The target is a DUF3168 domain-containing protein from Aurantimonadaceae.

Target sequence: MIAEPSLALQKAIRRALVTSADVTNLVPARSIIDGMRRPDDFPSIIIGDGQTVNEGLNFSRSMIRVHLDLHTWTKGEALADTKQIVGAVTAALDEEPAVEGVELVDFLLSGTRYLRDPSGEFGHAVVSVEALVEVRT

Starting minibinder sequence: WDLDVDLDALTEAERQERYNGFMERYKNAKRSGASREEIREARDAFHEFERRLNAFKARKAREAAQ

Folding the sequences together gives this model.
């Protein structure tokens, strides 16, 4: 069965995060959700919408590059809690996650940005994920 | 496949074949349960060829715009 790549990756990432004790000790599993809205609960991890791009380097194969951002949110002005969560997320995704329905060729965390909330009430970080997926025919 | 190949000496089809070769080496290392070092070597080779191919395409685009 062929799955939509960004959904398949999103499910695999969420599974990896919710099964990591280091992550769930900091962020309850119920607060690891998909969506683009600011969460009602803190701390939380929001799995952002994915973007798929046909792989321009390989036109003879059905290759898709997937880009996803993971958003960590904490309450409070200090970023120490946010950085602690990013550390746990990074460790949980250090090994390539098991993705169903597509062949995951490459997976990496391409960067992390720490953002200042204008109100001063929240810590916010964005962890960028890149994956290369082959869609089987 | 050899990372030091002259990309200008290859056809587009040959460059694609090299890309697929590096990609399959990486996929097969992971699939076969190769050592962590062997998997990392295959990944690094695939990433290096990707980097070279991107630079090649960028150079060709600049030359076409002149």
């Amino acid at each position: 069965m062929i799955a939509e790549p960004s959904l398949a990756l999103q499910k695999a990432i969420r599974r990896a995060l919710v099964t990591s004790a280091d992550v769930t000790n900091l962020v309850p599993a119920r607060s690891i959700i998909d969506g683009m809205r600011r969460p009602d609960d803190f701390p939380s991890i929001i799995i952002g919408d994915g973007q798929t791009v046909n792989e321009g380097l390989n036109f003879s194969r059905s290759m898709i590059r997937v880009h996803l951002d993971l958003h960590t949110w904490t309450k409070g002005e200090a970023l120490a809690d946010t950085k602690q969560i990013v550390g746990a997320v990074t460790a949980a995704l250090d090994e390539e996650p098991a993705v169903e329905g597509v062949e995951l060729v490459d997976f990496l965390l391409s960067g992390t940005r720490y953002l200042r909330d204008p109100s001063g009430e929240f810590g916010h970080a964005v962890v960028s994920v890149e994956a290369l997926v082959e869609v089987r025919t | 496949w050899d990372l030091d190949v002259d990309l200008d000496a290859l056809t587009e089809a040959e460059r694609q074949e090299r890309y697929n070769g590096f990609m399959e080496r990486y996929k097969n290392a992971k699939r076969s349960g190769a050592s962590r070092e062997e998997i990392r070597e295959a990944r690094d080779a695939f990433h290096e060829f990707e980097r070279r191919l991107n630079a090649f395409k960028a150079r060709k685009a600049r030359e076409a715009a002149q």

All structures and effects on binding described here are computed, and none has been tested by experiment.

## Step 1: N20F, E24D

Predicted affinity following N20F and E24D turns out higher. In the binder's first helix, Asn20 hydrogen-bonds to target Asn58 and Ser60, whereas Phe20 lies against Asn58, Arg61 and Met63. The shorter Asp24 keeps the salt bridge to target Arg61 without Glu24's closeness to the like-charged Glu134. Added nonpolar contact and reduced repulsion may both help, although binder Gln16 and Tyr19 lose some contacts. As the best design so far, this variant becomes the parent sequence.

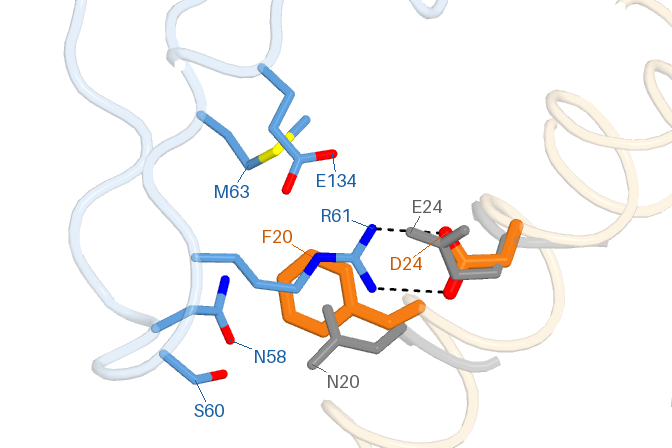
N20F and E24D near target Asn58, Ser60, Arg61, Met63 and Glu134, with old side chains gray, new ones orange and target residues blue. Throughout, dashed lines are the polar contacts of just the one model drawn; some don't hold up in repeat predictions, and the text doesn't count them.

## Step 2: F20Q, Y26N, K30P, F46G

With these replacements, binding is expected to fall sharply relative to the parent sequence, and no reliable binding arrangement emerges. Besides Phe20, the binder gives up Tyr26 against target Asp106, Phe46 against Leu132, and Lys30's bonds to Glu96 and the Val105 backbone. Proline and glycine also tend to destabilize helices, so there are several possible causes. The variant is dropped.

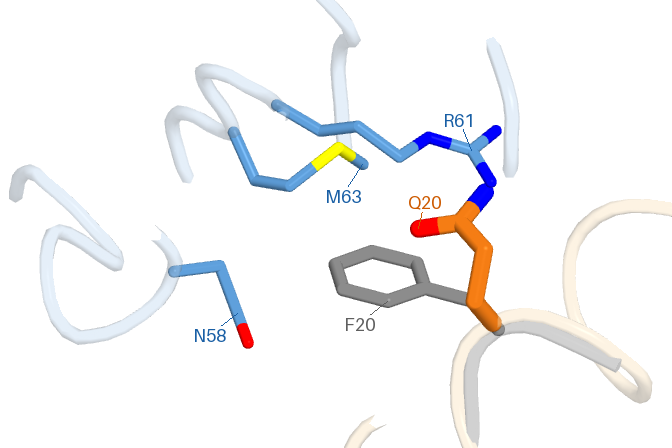
F20Q laid onto the parent's pose, with target Asn58, Arg61 and Met63.

## Step 3: F20M, D24E, K30I, K57R

The model suggests that this set leaves affinity far lower than before, with no dependable placement on the target. Methionine lacks Phe20's flat ring, isoleucine cannot make Lys30's polar bonds, and Glu24 may restore the repulsion with target Glu134. Binder Lys57 only grazes target Leu57 in the parent, so it has little contact to lose. No single replacement can be blamed, and none is kept.

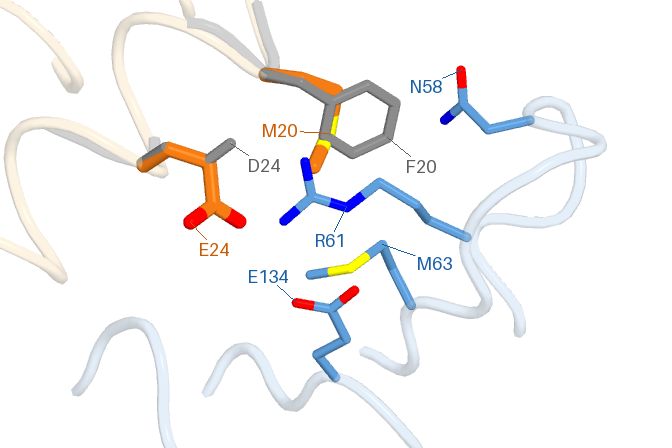
F20M and D24E laid onto the parent's pose, with target Asn58, Arg61, Met63 and Glu134.

## Step 4: N54K, K57V

The computed outcome of N54K and K57V is essentially no change in engagement of the target. In the binder's second helix, Asn54 has no lasting contact, while Lys54 pairs with target Glu55 but also nears the positive Arg65. Val57 rests against target Leu57, and binder Glu12 and Leu53 pick up contacts with the same loop. Attraction and repulsion at position 54 may offset each other. The parent sequence stays.

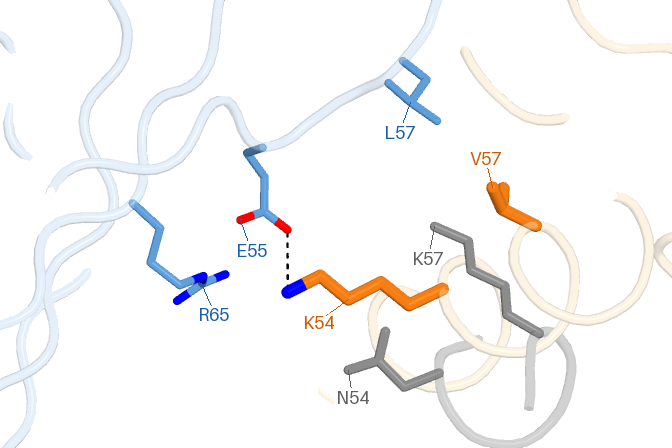
N54K and K57V with target Glu55, Leu57 and Arg65.

## Step 5: K27M, F46L, E50R, K57E

For the binder carrying these replacements, predicted association is disfavored relative to the parent sequence. Met27 still touches target Val105 but lacks Lys27's salt bridges to Glu103 and Glu134. Arg50 turns Glu50's attraction to target Arg65 into repulsion. Leu46 meets Asp106 instead of Leu132, and Glu57 holds no contact. The binder shifts, its Tyr26 leaving target Asp106 for Glu96. The lost charge pairing plausibly contributes, and the variant is set aside.

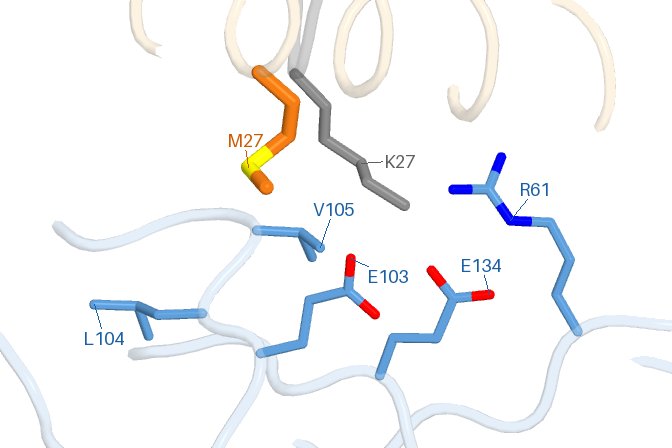
K27M with target Arg61, Glu103, Leu104, Val105 and Glu134.

## Step 6: Q16E, S32R

Modelled affinity following Q16E and S32R turns out about the same. Binder Gln16 hydrogen-bonds to the backbone of target Leu57, while Glu16 leans on Phe59 and bonds to both the backbone and side chain of Ser60. This may simply trade one hold on the loop for another. Position 32 makes no sustained contact as either residue. Neither replacement is carried forward.

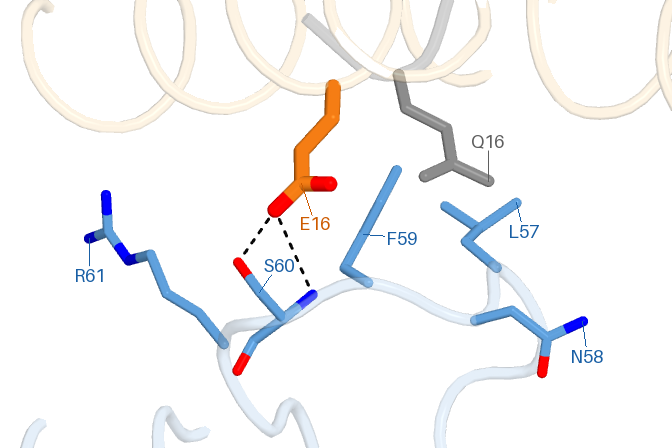
Q16E with the target loop from Leu57 to Arg61.

## Step 7: K30R, R31H

Once K30R and R31H are made, binding is expected to decrease. Binder Arg30 preserves the bonds to target Glu96 and the Val105 backbone and also reaches the Leu104 backbone. However, the shorter, mostly neutral His31 loses Arg31's salt bridge to target Glu103, and binder Lys27 comes off Val105. These losses seem the likelier cause, though the replacements are not tried separately. The parent sequence is retained.

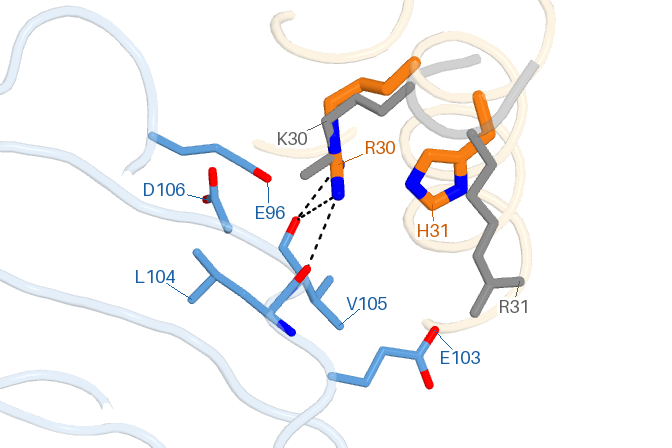
K30R and R31H with target Glu96 and Glu103 through Asp106.

## Step 8: M23Y, E50Q

The model suggests that M23Y and E50Q leave affinity much lower, and it cannot place the binder with confidence. In the parent, the flexible Met23 fits against Met63 and Val105 on the target's strands, where a rigid tyrosine may be hard to accommodate. Gln50 lacks the charge that pairs Glu50 with target Arg65. Either change could be responsible, and both are discarded.

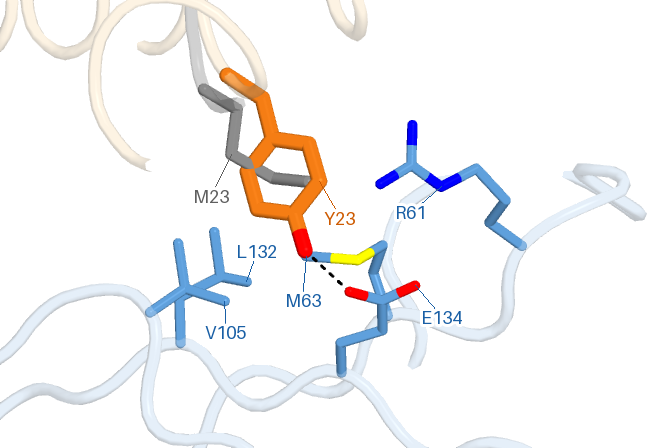
M23Y with target Arg61, Met63, Val105, Leu132 and Glu134.

## Step 9: Q16M, D24E

The predicted outcome of Q16M and D24E is a loss in engagement. Binder Met16 touches target Leu57 but gives up Gln16's hydrogen bond to its backbone. Glu24 keeps the Arg61 salt bridge, yet its extra length again brings negative charge near target Glu134. This fits a preference for a polar residue at 16 and a short acid at 24, without separating the two. The parent sequence stands.

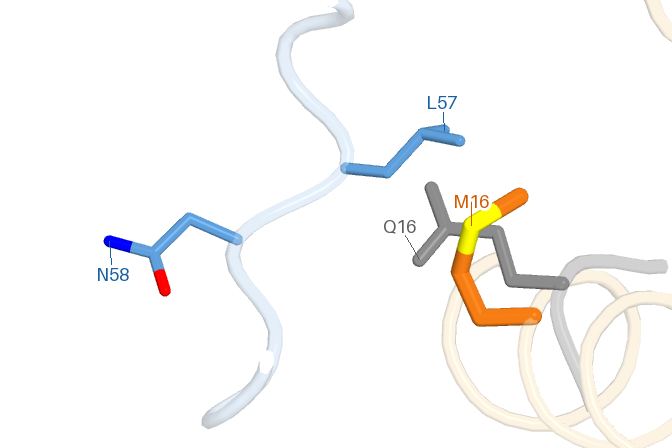
Q16M with target Leu57 and Asn58.

## Step 10: W1D, Q16E, R40Q, N54K

For the binder carrying this set, association is predicted to be favored over the parent sequence. Glu16 again moves from the target's Leu57 backbone to Phe59 and Ser60, and Lys54 again pairs with Glu55 near Arg65. Positions 1 and 40 have no stable target contact before or after, but the unchanged binder Arg43 now bonds to target Asp106 and the Phe107 backbone.

Q16E and N54K each appeared earlier in a variant with no predicted gain, so the benefit may come from combining them or from indirect effects of W1D and R40Q. All four enter the parent sequence.

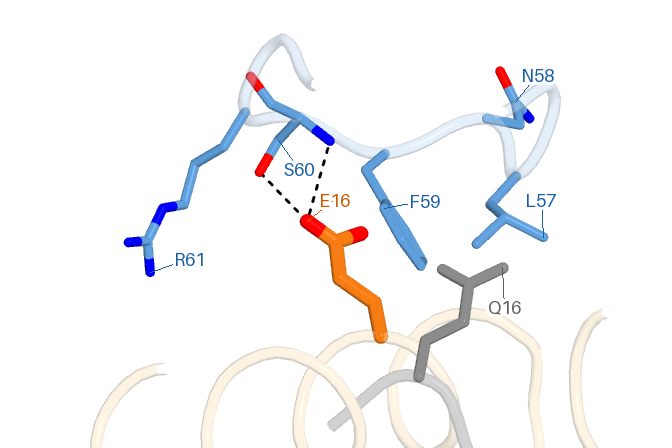
Q16E with target Leu57, Asn58, Phe59, Ser60 and Arg61.

## Step 11: N28D, H47V

Computed affinity following N28D and H47V turns out higher. Binder position 28 has no persistent target contact either way, and Val47 gives up His47's hydrogen bond to target Asp106. Binder Arg43 settles against Asp106 while losing its bond to the Phe107 backbone, and Lys27 gains contact with Glu103. The smaller valine may leave Arg43 more room, but the contacts do not clearly explain the gain. Both replacements are carried forward.

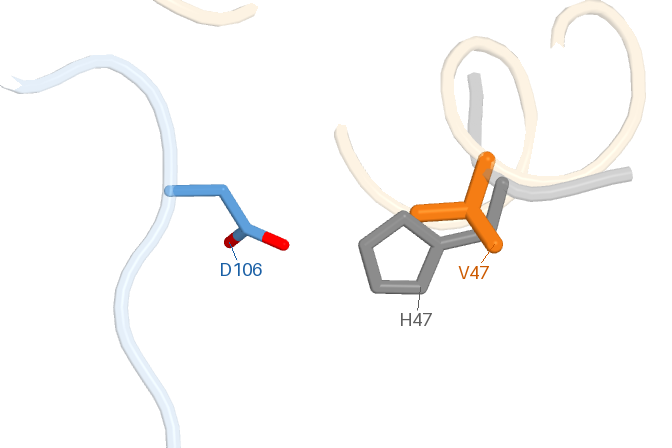
H47V with target Asp106.

## Step 12: A29L, K57V

With A29L and K57V, binding is expected to stay roughly level with the parent sequence. Binder Lys57 by now both touches target Leu57 and hydrogen-bonds to its backbone, and Val57 keeps only the nonpolar contact. Position 29 does not engage the target as either residue. Together with step 4, this suggests that position 57 tolerates valine. The parent sequence is unchanged.

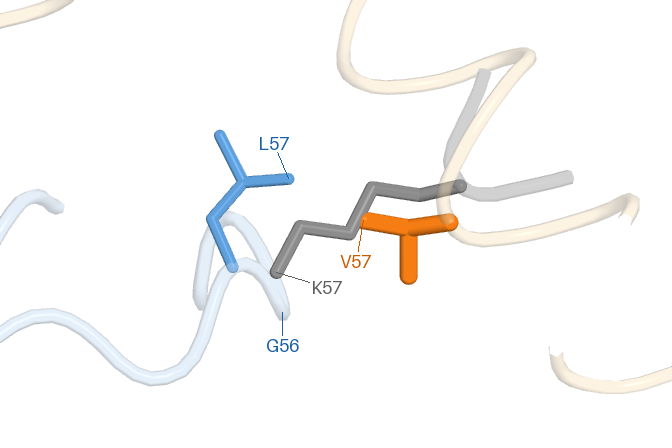
K57V with target Gly56 and Leu57.

## Step 13: R31K, R43D, K54Y, K57T

The model suggests that these replacements leave affinity far below its previous level. Binder Lys31 only brushes target Glu103, losing Arg31's salt bridge, and Asp43 puts a negative charge beside Asp106 where Arg43 paired with it. Tyr54 trades the Glu55 salt bridge for a hydrogen bond and contact with Leu57, while Thr57 scarcely reaches that loop. Weaker pairing with the target's acids is a likely cause. None of the set is kept.

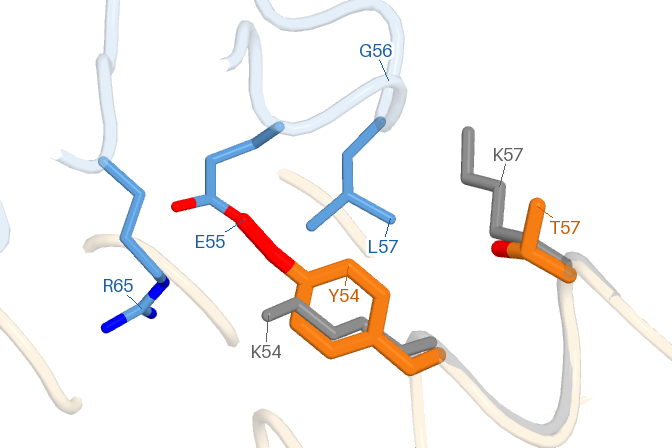
K54Y and K57T with target Glu55, Gly56, Leu57 and Arg65.

## Step 14: E16N, M23Y, R43Y, L53V

The modelled outcome of this set is a large loss in engagement. Binder Asn16 leaves target Phe59 and Ser60 for Gly56 and Leu57, and the shorter Val53 loses Leu53's hold on Leu57 and Phe59. Tyr23 still meets Met63 and Val105 and bonds to Glu134, while Tyr43 offers Asp106 a hydrogen bond in place of a salt bridge. The binder shifts, and its Tyr19 and Phe20 also come away from target Phe59. The new bonds apparently do not make up for these losses, and the variant is dropped.

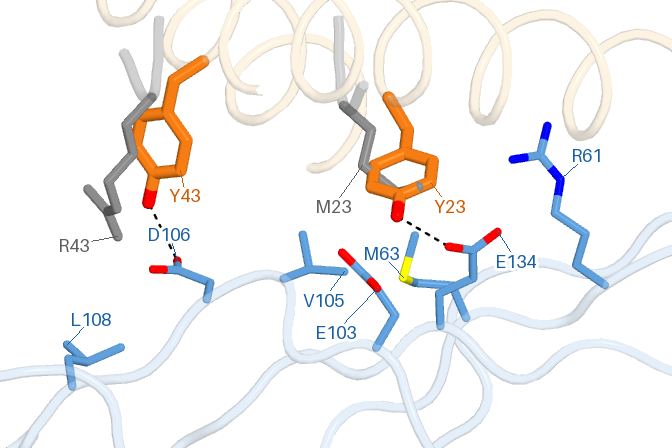
M23Y and R43Y with target Arg61, Met63, Val105, Asp106 and Glu134, among others.

## Step 15: E37A, D44E

For the binder carrying E37A and D44E, predicted association is on par with the parent sequence. Both positions lie in the second helix and have no regular target contact before or after, which probably explains the lack of effect. The parent sequence stays.

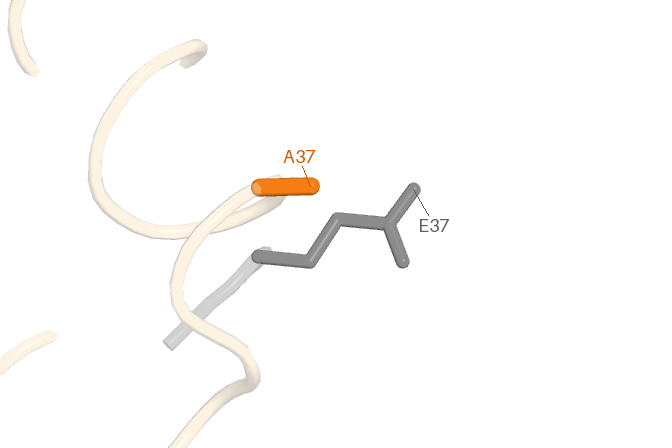
E37A, with no target residue close enough to be drawn.

## Step 16: R43N, E50D

Predicted affinity following R43N and E50D turns out far lower. The short, neutral Asn43 hardly reaches target Asp106, losing Arg43's salt bridge. Asp50 keeps Glu50's charge but no longer pairs with target Arg65, and sits near the like-charged Glu55 instead. Reach appears to matter as well as charge, though the two losses cannot be separated. Neither replacement is kept.

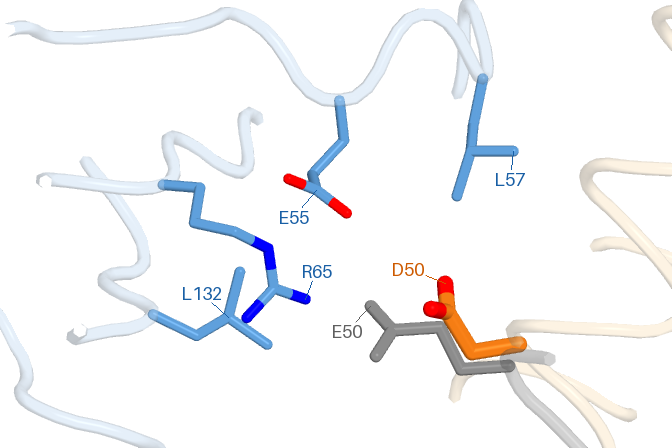
E50D with target Glu55, Leu57, Arg65 and Leu132.

## The best design

The best design comes from step 11 and carries W1D, Q16E, N20F, E24D, N28D, R40Q, H47V and N54K. It is predicted to bind far better than the start, with a confidently modelled interface.

Final sequence: DDLDVDLDALTEAEREERYFGFMDRYKDAKRSGASREEIQEARDAFVEFERRLKAFKARKAREAAQ

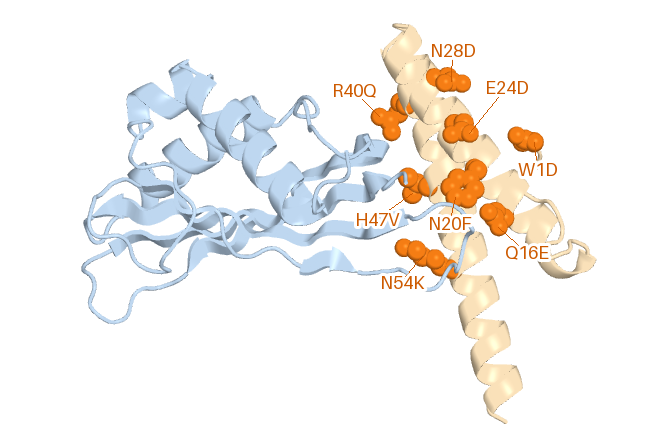
The whole final complex, with the target pale blue, the binder pale orange and side chains that differ from the start as orange spheres.

## What the predictions favor

The predictions favor a nonpolar center. Binder Phe20, Met23 and Phe46 cover target Met63, Val105 and Leu132, while Tyr19, Phe20 and Leu53 hold the loop at Leu57 and Phe59. Hydrogen-bonding side chains suit position 16, where glutamate meets target Ser60, and position 26, where tyrosine meets Asp106.

Around this center, they favor complementary charges of suitable length. Binder Lys27, Lys30, Arg31, Arg43 and Lys54 face the target's Glu103, Glu134, Glu96, Asp106 and Glu55. Target Arg61 is matched by a short acid at binder position 24, and Arg65 by a longer one at 50. Position 57 accepts lysine or valine, and His47's hydrogen bond appears dispensable.

Every step combines replacements, so the cautions are inferences. The predictions argue against tyrosine at 23, proline or glycine in the contacting helices, smaller residues at 20, 46 or 53, and reversing, removing or shortening the charged side chains at 31, 43 and 50.